Mutating a nanobody against a CHC2-type zinc finger protein

The target is a zinc finger CHC2-type domain-containing protein from Gemmatimonadota, possibly a single domain of it: MIPDDVVDQVAHAADIVAIIGEHVRLKKTGSVYRGPCPFHQGTNANFSVVPGGGYTCFVCGEKGSVFTFVQKRLGLTFVEAVKYVGEKSGIEVVEVQRKREGPDPREPL

The starting nanobody, numbered sequentially along its chain: QVQLQESGGGLEQPGGSLRLSCATSGVTSRFWFLGWYRQAPGKQRELVATFLVEYEKFYADFVEGRFTISRDNAKNTVYLQMNGLRPEDTAVYYCHALGLGGRRGELEEYWGQGTQVTVSS

Co-folded model of the target and the binder:
């Protein structure tokens, strides 16, 4: 399990355009980057990537964060995605084996 | 709490016009997609028009210059001006917002309840 503050650090540091751009030919179009959708193999530039934000394909409806992208595109688990993005962003991601030993406020007794 | 409420739908004749409004509350600058989708009976929900980031606009190809998205940030309202209406524009029109969530790089997505637009055939 990765601490939430580490996940947030990686999310804020990530350059989603650079990371997605390794897999999709993106062109800057105004304030966003666009290219062919890697998920439904479209040829039109209907796949949008927002710097500091997320991605969306306006044809097939795929959307998400940088973590969602690498999970779906590269077949990664969430933990693997955070580590992958962390490496690309210069952040060491250390997994901790932590499960609450007592009652979790979010769990039924 | 984010809320989106559409209004302005109705019945029109082909070639007619409608203006849809989406009153937003709790929508902050974190939302970089803010716009309109539609869903016709038996079809998937599809994008009509949206703002991307601050001022950039994106329109689906079927719009063909007939619709214009606009916003009034002082009133927290997004509009869709629909001109040259056709029977195939008949659908429920939904306001949509997508932006950053609070944690884990998650996105937050919100939909209004929809407003019906009907164009007679």
């Amino acid at each position: 399990m990765i601490p939430d503050d580490v996940v947030d650090q990686v999310a804020h540091a990530a350059d989603i355009v650079a990371i997605i751009g390794e897999h999709v030919r993106l062109k800057k179009t105004g304030s966003v980057y666009r290219g062919p959708c890697p998920f439904h193999q479209g040829t039109n530039a209907n796949f949008s990537v927002v710097p500091g934000g997320g991605y969306t394909c306006f044809v097939c409806g795929e959307k998400g964060s940088v973590f969602t992208f690498v999970q779906k595109r590269l077949g990664l688990t969430f933990v693997e995605a955070v580590k992958y993005v962390g490496e690309k962003s210069g952040i060491e991601v250390v997994e901790v084996q932590r499960k609450r030993e007592g009652p979790d406020p979010r769990e039924p007794l | 709490q984010v809320q989106l409420q559409e209004s302005g739908g109705g019945l029109e004749q082909p070639g007619g016009s409608l203006r849809l409004s989406c009153a937003t509350s709790g929508v902050t600058s974190r939302f970089w997609f803010l716009g309109w989708y539609r869903q016709a009976p038996g079809k998937q929900r599809e994008l009509v028009a949206t703002f991307l980031v601050e001022y950039e606009k994106f329109y689906a190809d079927f719009v063909e210059g007939r619709f214009t998205i606009s916003r009034d940030n002082a009133k927290n309202t997004v509009y869709l001006q629909m001109n040259g209406l056709r029977p195939e524009d008949t659908a429920v029109y939904y306001c949509h917002a997508l932006g950053l969530g609070g944690r884990r790089g998650e996105l937050e997505e919100y939909w209004g309840q929809g407003t019906q637009v009907t164009v007679s055939s």

All structures and binding effects here are computational predictions, not experimental measurements.

1. Does R to S at position 104 make the nanobody a weaker or stronger partner? Weaker, the prediction says. In CDR3, R104 forms a salt bridge with the target's helical D4 and lies against its V7 and F78. Serine is too short and lacks the charge, and the binder's R103 also loses its salt bridge to target D8.

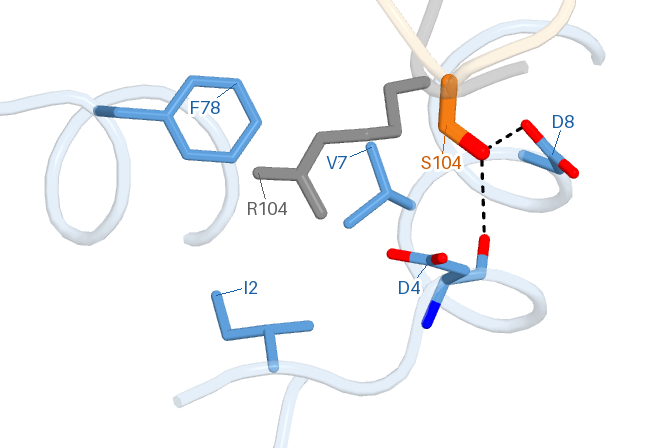
R to S at 104 near target D4, V7, D8 and F78, with the old side chain gray, the new one orange and target residues blue. The close-ups each come from a single predicted structure, whose polar contacts are dashed; some don't hold up in repeat predictions, and the text doesn't count them.

2. Do E to Y at position 56, L to P at 98 and E to D at 109 compromise binding? Yes, severely, by prediction. Originally E56 hydrogen-bonds to the backbone of target S31, while L98 and E109 meet target K63, the glutamate through a salt bridge. The variant cannot be placed reliably, so its contacts and the responsible mutation are unknown.

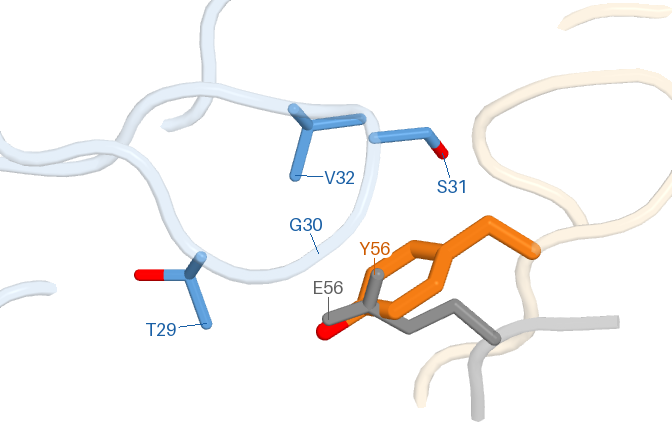
E to Y at 56 beside target T29 through V32.

3. Is the design with F to D at position 58 a worse binder than the starting one? No, it is predicted to be better, and becomes the current lead. This CDR2 phenylalanine rested against the target's R34 and F58. Aspartate still touches target F58 and adds a salt bridge with R34, suggesting that charge suits this spot better than a ring.

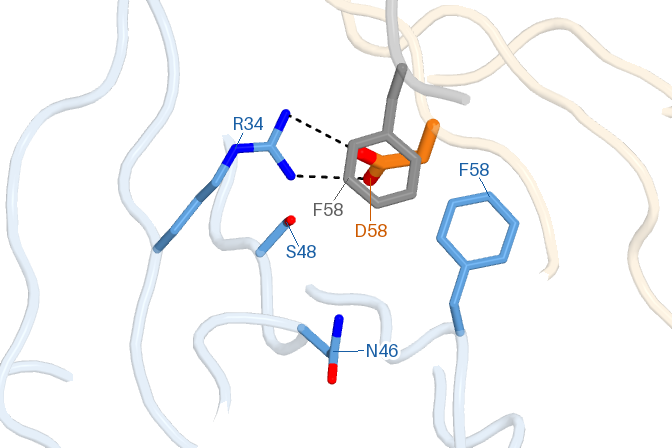
F to D at binder position 58 with target R34, S48 and F58.

4. Is L to D at position 98 likely to harm binding? Yes, the prediction is weaker. The leucine only grazes target K63, whereas aspartate forms a salt bridge with it. However, the binder's R104 loses a hydrogen bond to the backbone of target I2. The new charge pair may not repay the cost of stripping water from aspartate.

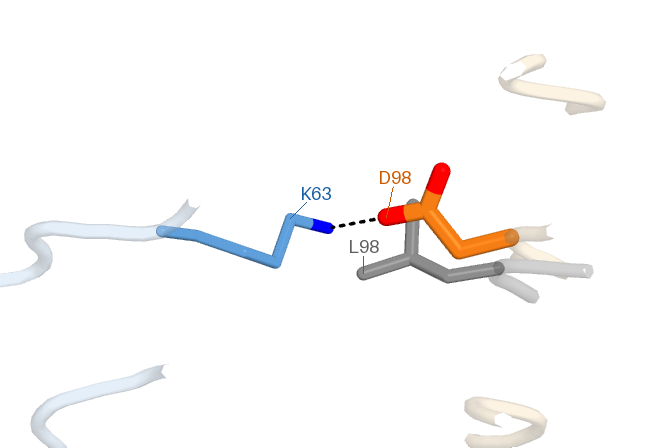
L to D at 98 next to target K63.

5. Consider L to D at position 98, G to S at 101 and R to Y at 103. Do they raise, lower or preserve binding? They lower predicted binding sharply. Tyrosine cannot reproduce R103's salt bridge with target D8, but no trustworthy complex emerges, and the loss cannot be assigned to one mutation.

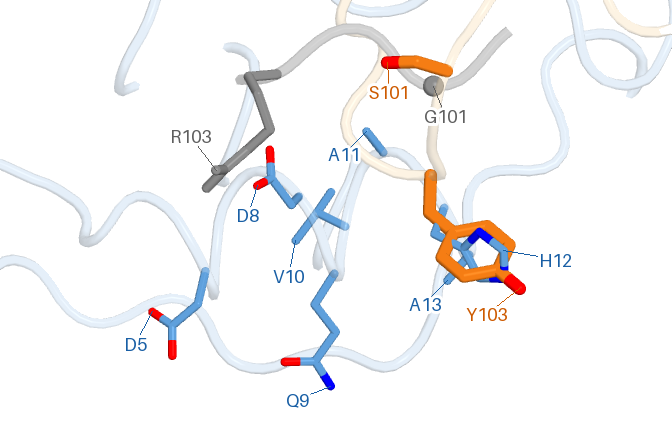
R to Y at 103 and G to S at 101, overlaid on the earlier design's pose near target D5 and D8 through A13.

6. Do L to Y at position 98, L to A at 100 and L to I at 107 make a weaker or stronger partner? Stronger, by prediction, and all three pass into the current lead. Where leucine skimmed target K63, Y98 lies against K63 and G64 and hydrogen-bonds to their backbone. A100 gives up faint contacts, and I107 keeps target S65 but leaves G64. The tyrosine is a plausible contributor, though its effect is not isolated.

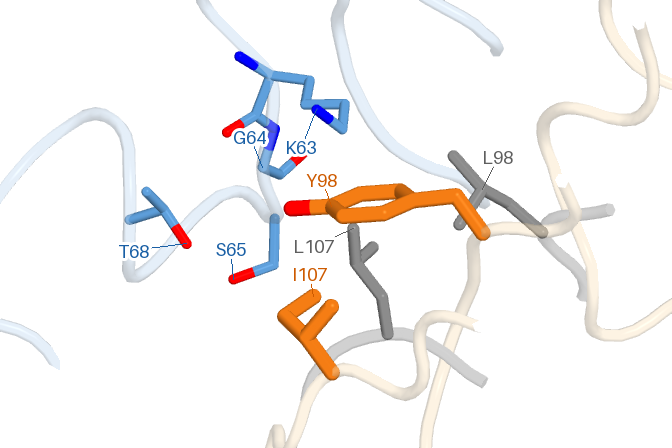
L to Y at 98 and L to I at 107 with target K63, G64, S65 and T68.

7. Does G to S at position 101 compromise binding? Yes, the computed loss is large. Neither residue holds a steady contact with the target, yet the binder's Y98 loses its hydrogen bond to target K63. Glycine may allow a CDR3 backbone shape that serine disfavors.

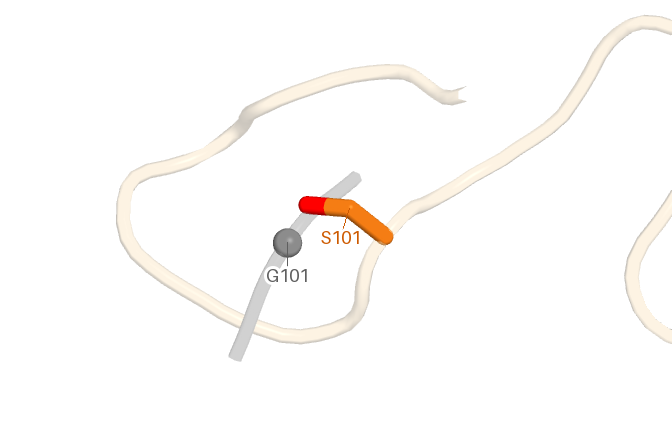
G to S at 101, with no target residue close enough to draw.

8. Is the design with E to T at position 56 a worse binder than the current lead? Yes, far worse in the prediction. In CDR2, E56 lies along target G30, S31 and V32, hydrogen-bonding to both the backbone and side chain of S31. Threonine keeps a bond to S31 but loses the backbone bond and the surrounding contact, probably for lack of reach.

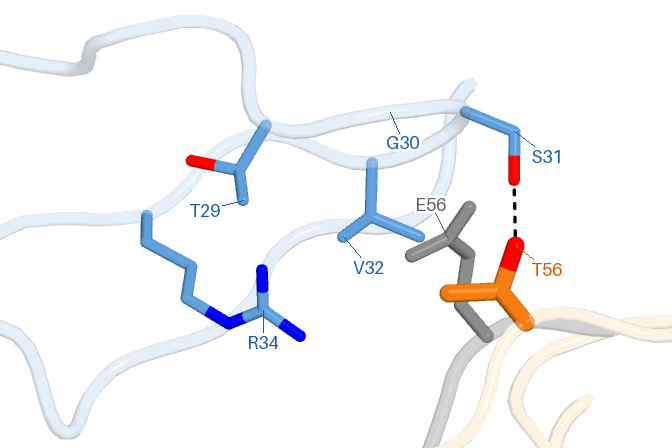
E to T at 56 with target G30, S31, V32 and R34.

9. Is R to Y at position 103 likely to be harmful on its own? Yes, a large drop is predicted. Arginine's salt bridge with target D8 gives way to a ring that merely brushes D4 and D8. This acidic helix appears to favor a positive partner.

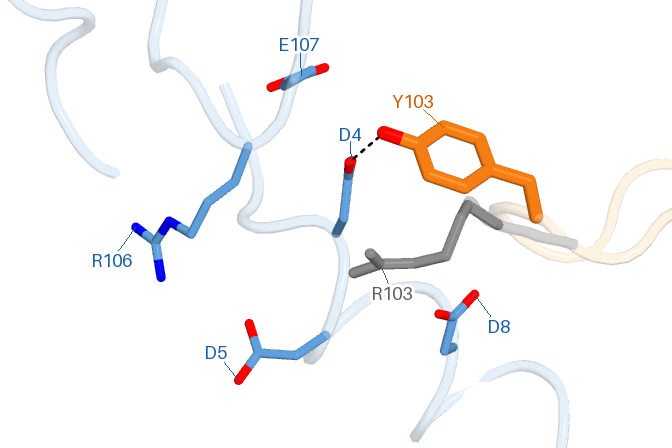
R to Y at 103 near target D4, D5 and D8.

10. Consider Y to R at position 59. Does it raise, lower or preserve binding? Predicted binding falls steeply. The CDR2 tyrosine only grazes target F58, and arginine makes no lasting contact. The nanobody shifts, its W32 leaving target S65 and its F33 leaving target G54 and Y55. Y59 may support the binding geometry indirectly.

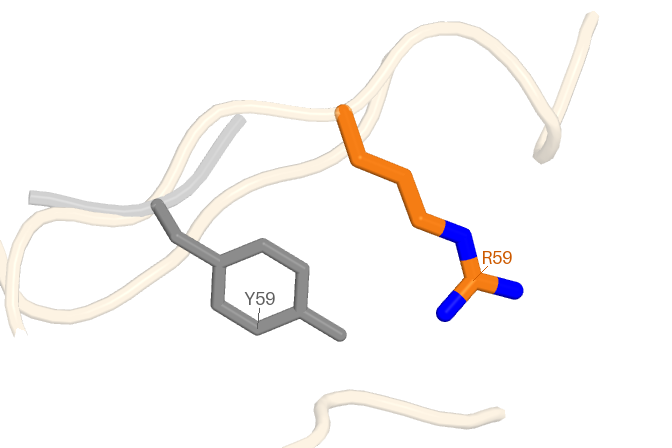
Y to R at 59, with the old binder overlaid on the new pose and no target residue near enough to draw.

11. Do F to I at position 31, E to T at 56 and R to Y at 103 make a weaker or stronger partner? Much weaker, the model suggests. Position 31 in CDR1 has no steady contact either way. The nanobody moves, losing its hydrogen bonds to target S31 and salt bridge to target D8. The latter two mutations each hurt alone, so the effect of I31 stays unknown.

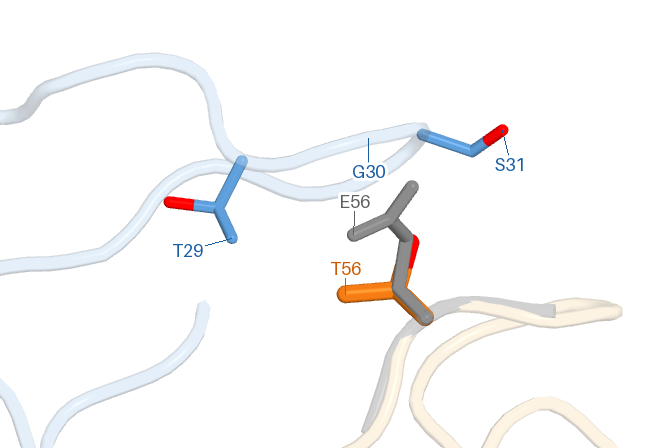
E to T at 56 near target T29, G30 and S31, with the old binder overlaid on the new pose.

12. Does R to S at position 104 compromise binding in the current lead? Yes, predicted binding drops again. Serine preserves the backbone hydrogen bond to target D8 but loses arginine's contacts with target I2, D4 and V7. The binder's R103 again loses its salt bridge, suggesting that R104 helps position its neighbor.

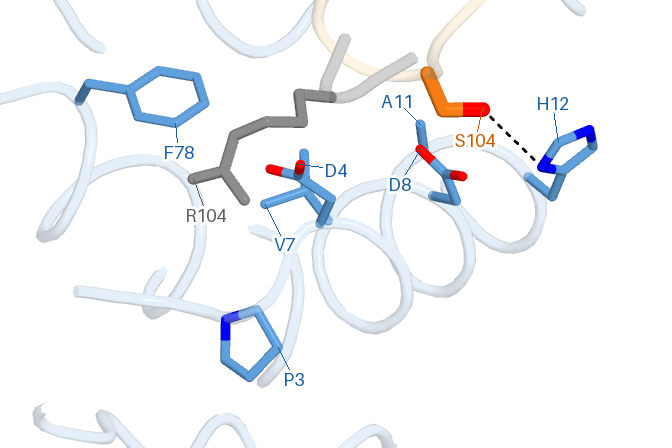
R to S at 104 with target D4, V7, D8 and F78.

13. Is the design with H to Y at position 96 a worse binder than the current lead? Yes, far worse by prediction. Both rings touch target K63 from the base of CDR3. With tyrosine, though, the binder's Y98 and E56 lose hydrogen bonds to target K63 and S31, respectively. The larger ring may unsettle the interface.

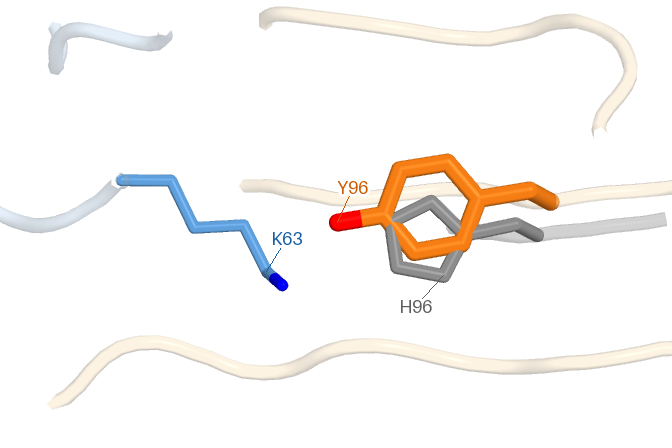
H to Y at 96 beside target K63.

14. Is V to G at position 53 likely to harm binding? No, it is predicted to help, and this becomes the current lead. The CDR2 valine rested against target V50, which glycine hardly reaches. The binder's Y37 gains contact with target F58 and its I107 with target G64, but hydrogen bonds to the target's S31 side chain and S48 disappear. These trades do not clearly explain the gain.

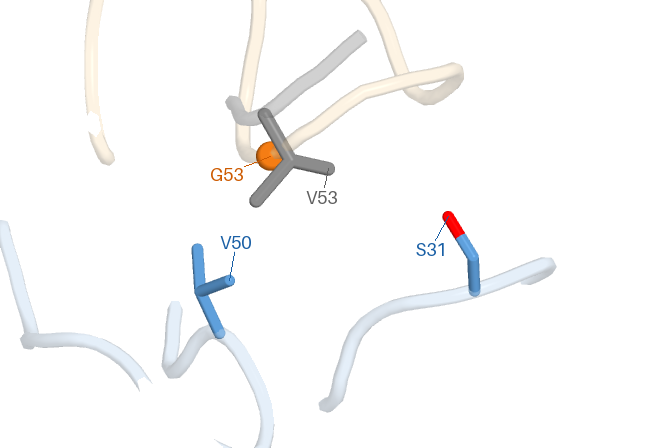
V to G at binder position 53 near target S31 and V50.

15. Consider Y to Q at position 98, R to Y at 104 and G to L at 105. Do they raise, lower or preserve binding? They lower it greatly in the prediction, and the nanobody shifts. Q98 bonds to target T56 instead of the K63 and G64 backbone. Y104 trades the salt bridge with target D4 for a hydrogen bond, and L105 reaches target H12 and G53. The new contacts apparently fail to compensate, though no single mutation can be blamed.

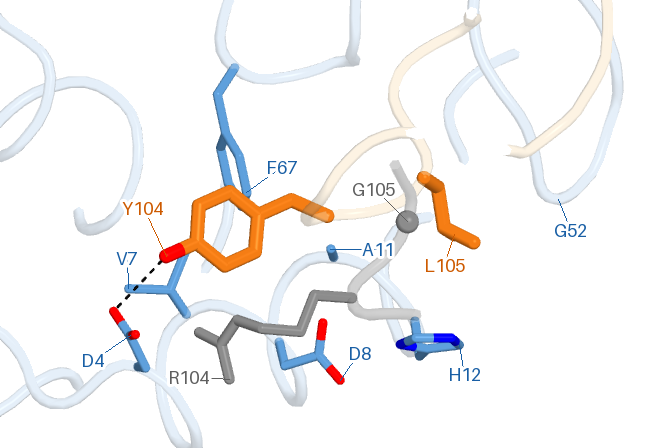
R to Y at 104 and G to L at 105 near target D4, V7, D8 and H12, with the old binder overlaid on the new pose.

16. Does L to P at position 52 make a weaker or stronger partner? Far weaker, the prediction says. This CDR2 leucine spans target V32 and F58, while proline retains only V32. The binder's Y37 also leaves target F58. Proline probably covers this hydrophobic patch poorly and may distort the backbone.

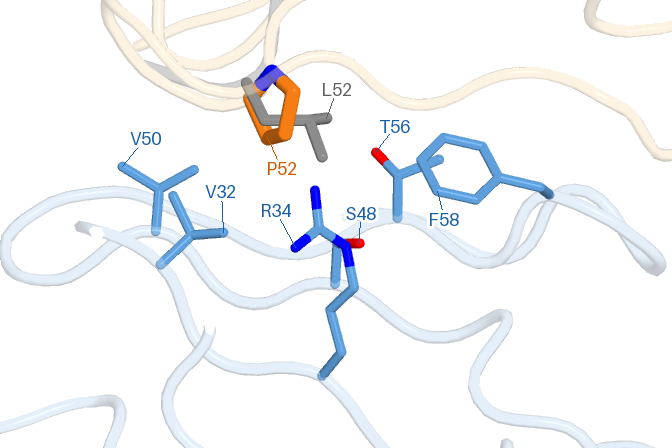
L to P at 52 with target V32, V50 and F58.

Design 14 is the best overall, with a confidently modelled interface and far better predicted binding than the start. It carries G53, D58, Y98, A100 and I107: QVQLQESGGGLEQPGGSLRLSCATSGVTSRFWFLGWYRQAPGKQRELVATFLGEYEKDYADFVEGRFTISRDNAKNTVYLQMNGLRPEDTAVYYCHAYGAGGRRGEIEEYWGQGTQVTVSS

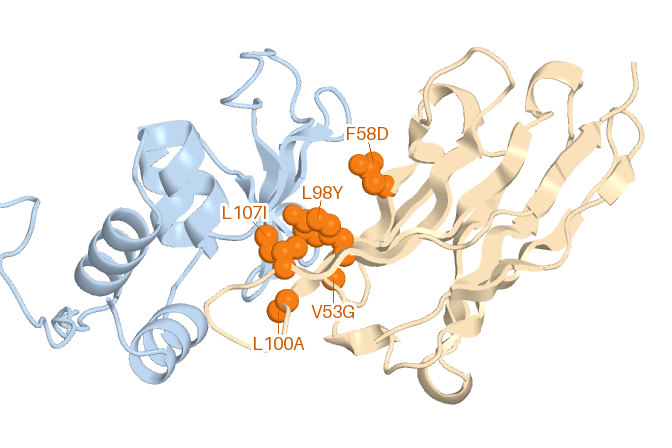
The final complex, with the target pale blue, the binder pale orange and side chains that differ from the start as orange spheres.

For this target, the predictions favor long, positive side chains at binder positions 103 and 104, facing the helix that bears D4 and D8. They favor aspartate at binder position 58 opposite target R34, and glutamate at 56 to reach the target's S31 backbone. At target K63 and G64, the favored arrangement has the binder's Y98 bonding to the backbone while its E109 pairs with the lysine and its I107 sits alongside.

The favored design also covers target F58 with the binder's Y37, L47, T50 and L52, while its W32 and F33 lie along the target strand from G53 to T56. Glycine is preferred at binder positions 53 and 101, despite little direct contact.

The predictions argue against replacing the arginines at 103 and 104 with neutral residues, shortening E56, or placing proline at 52, arginine at 59, tyrosine at 96 or aspartate at 98. That last mutation shows that a new salt bridge does not guarantee better predicted binding.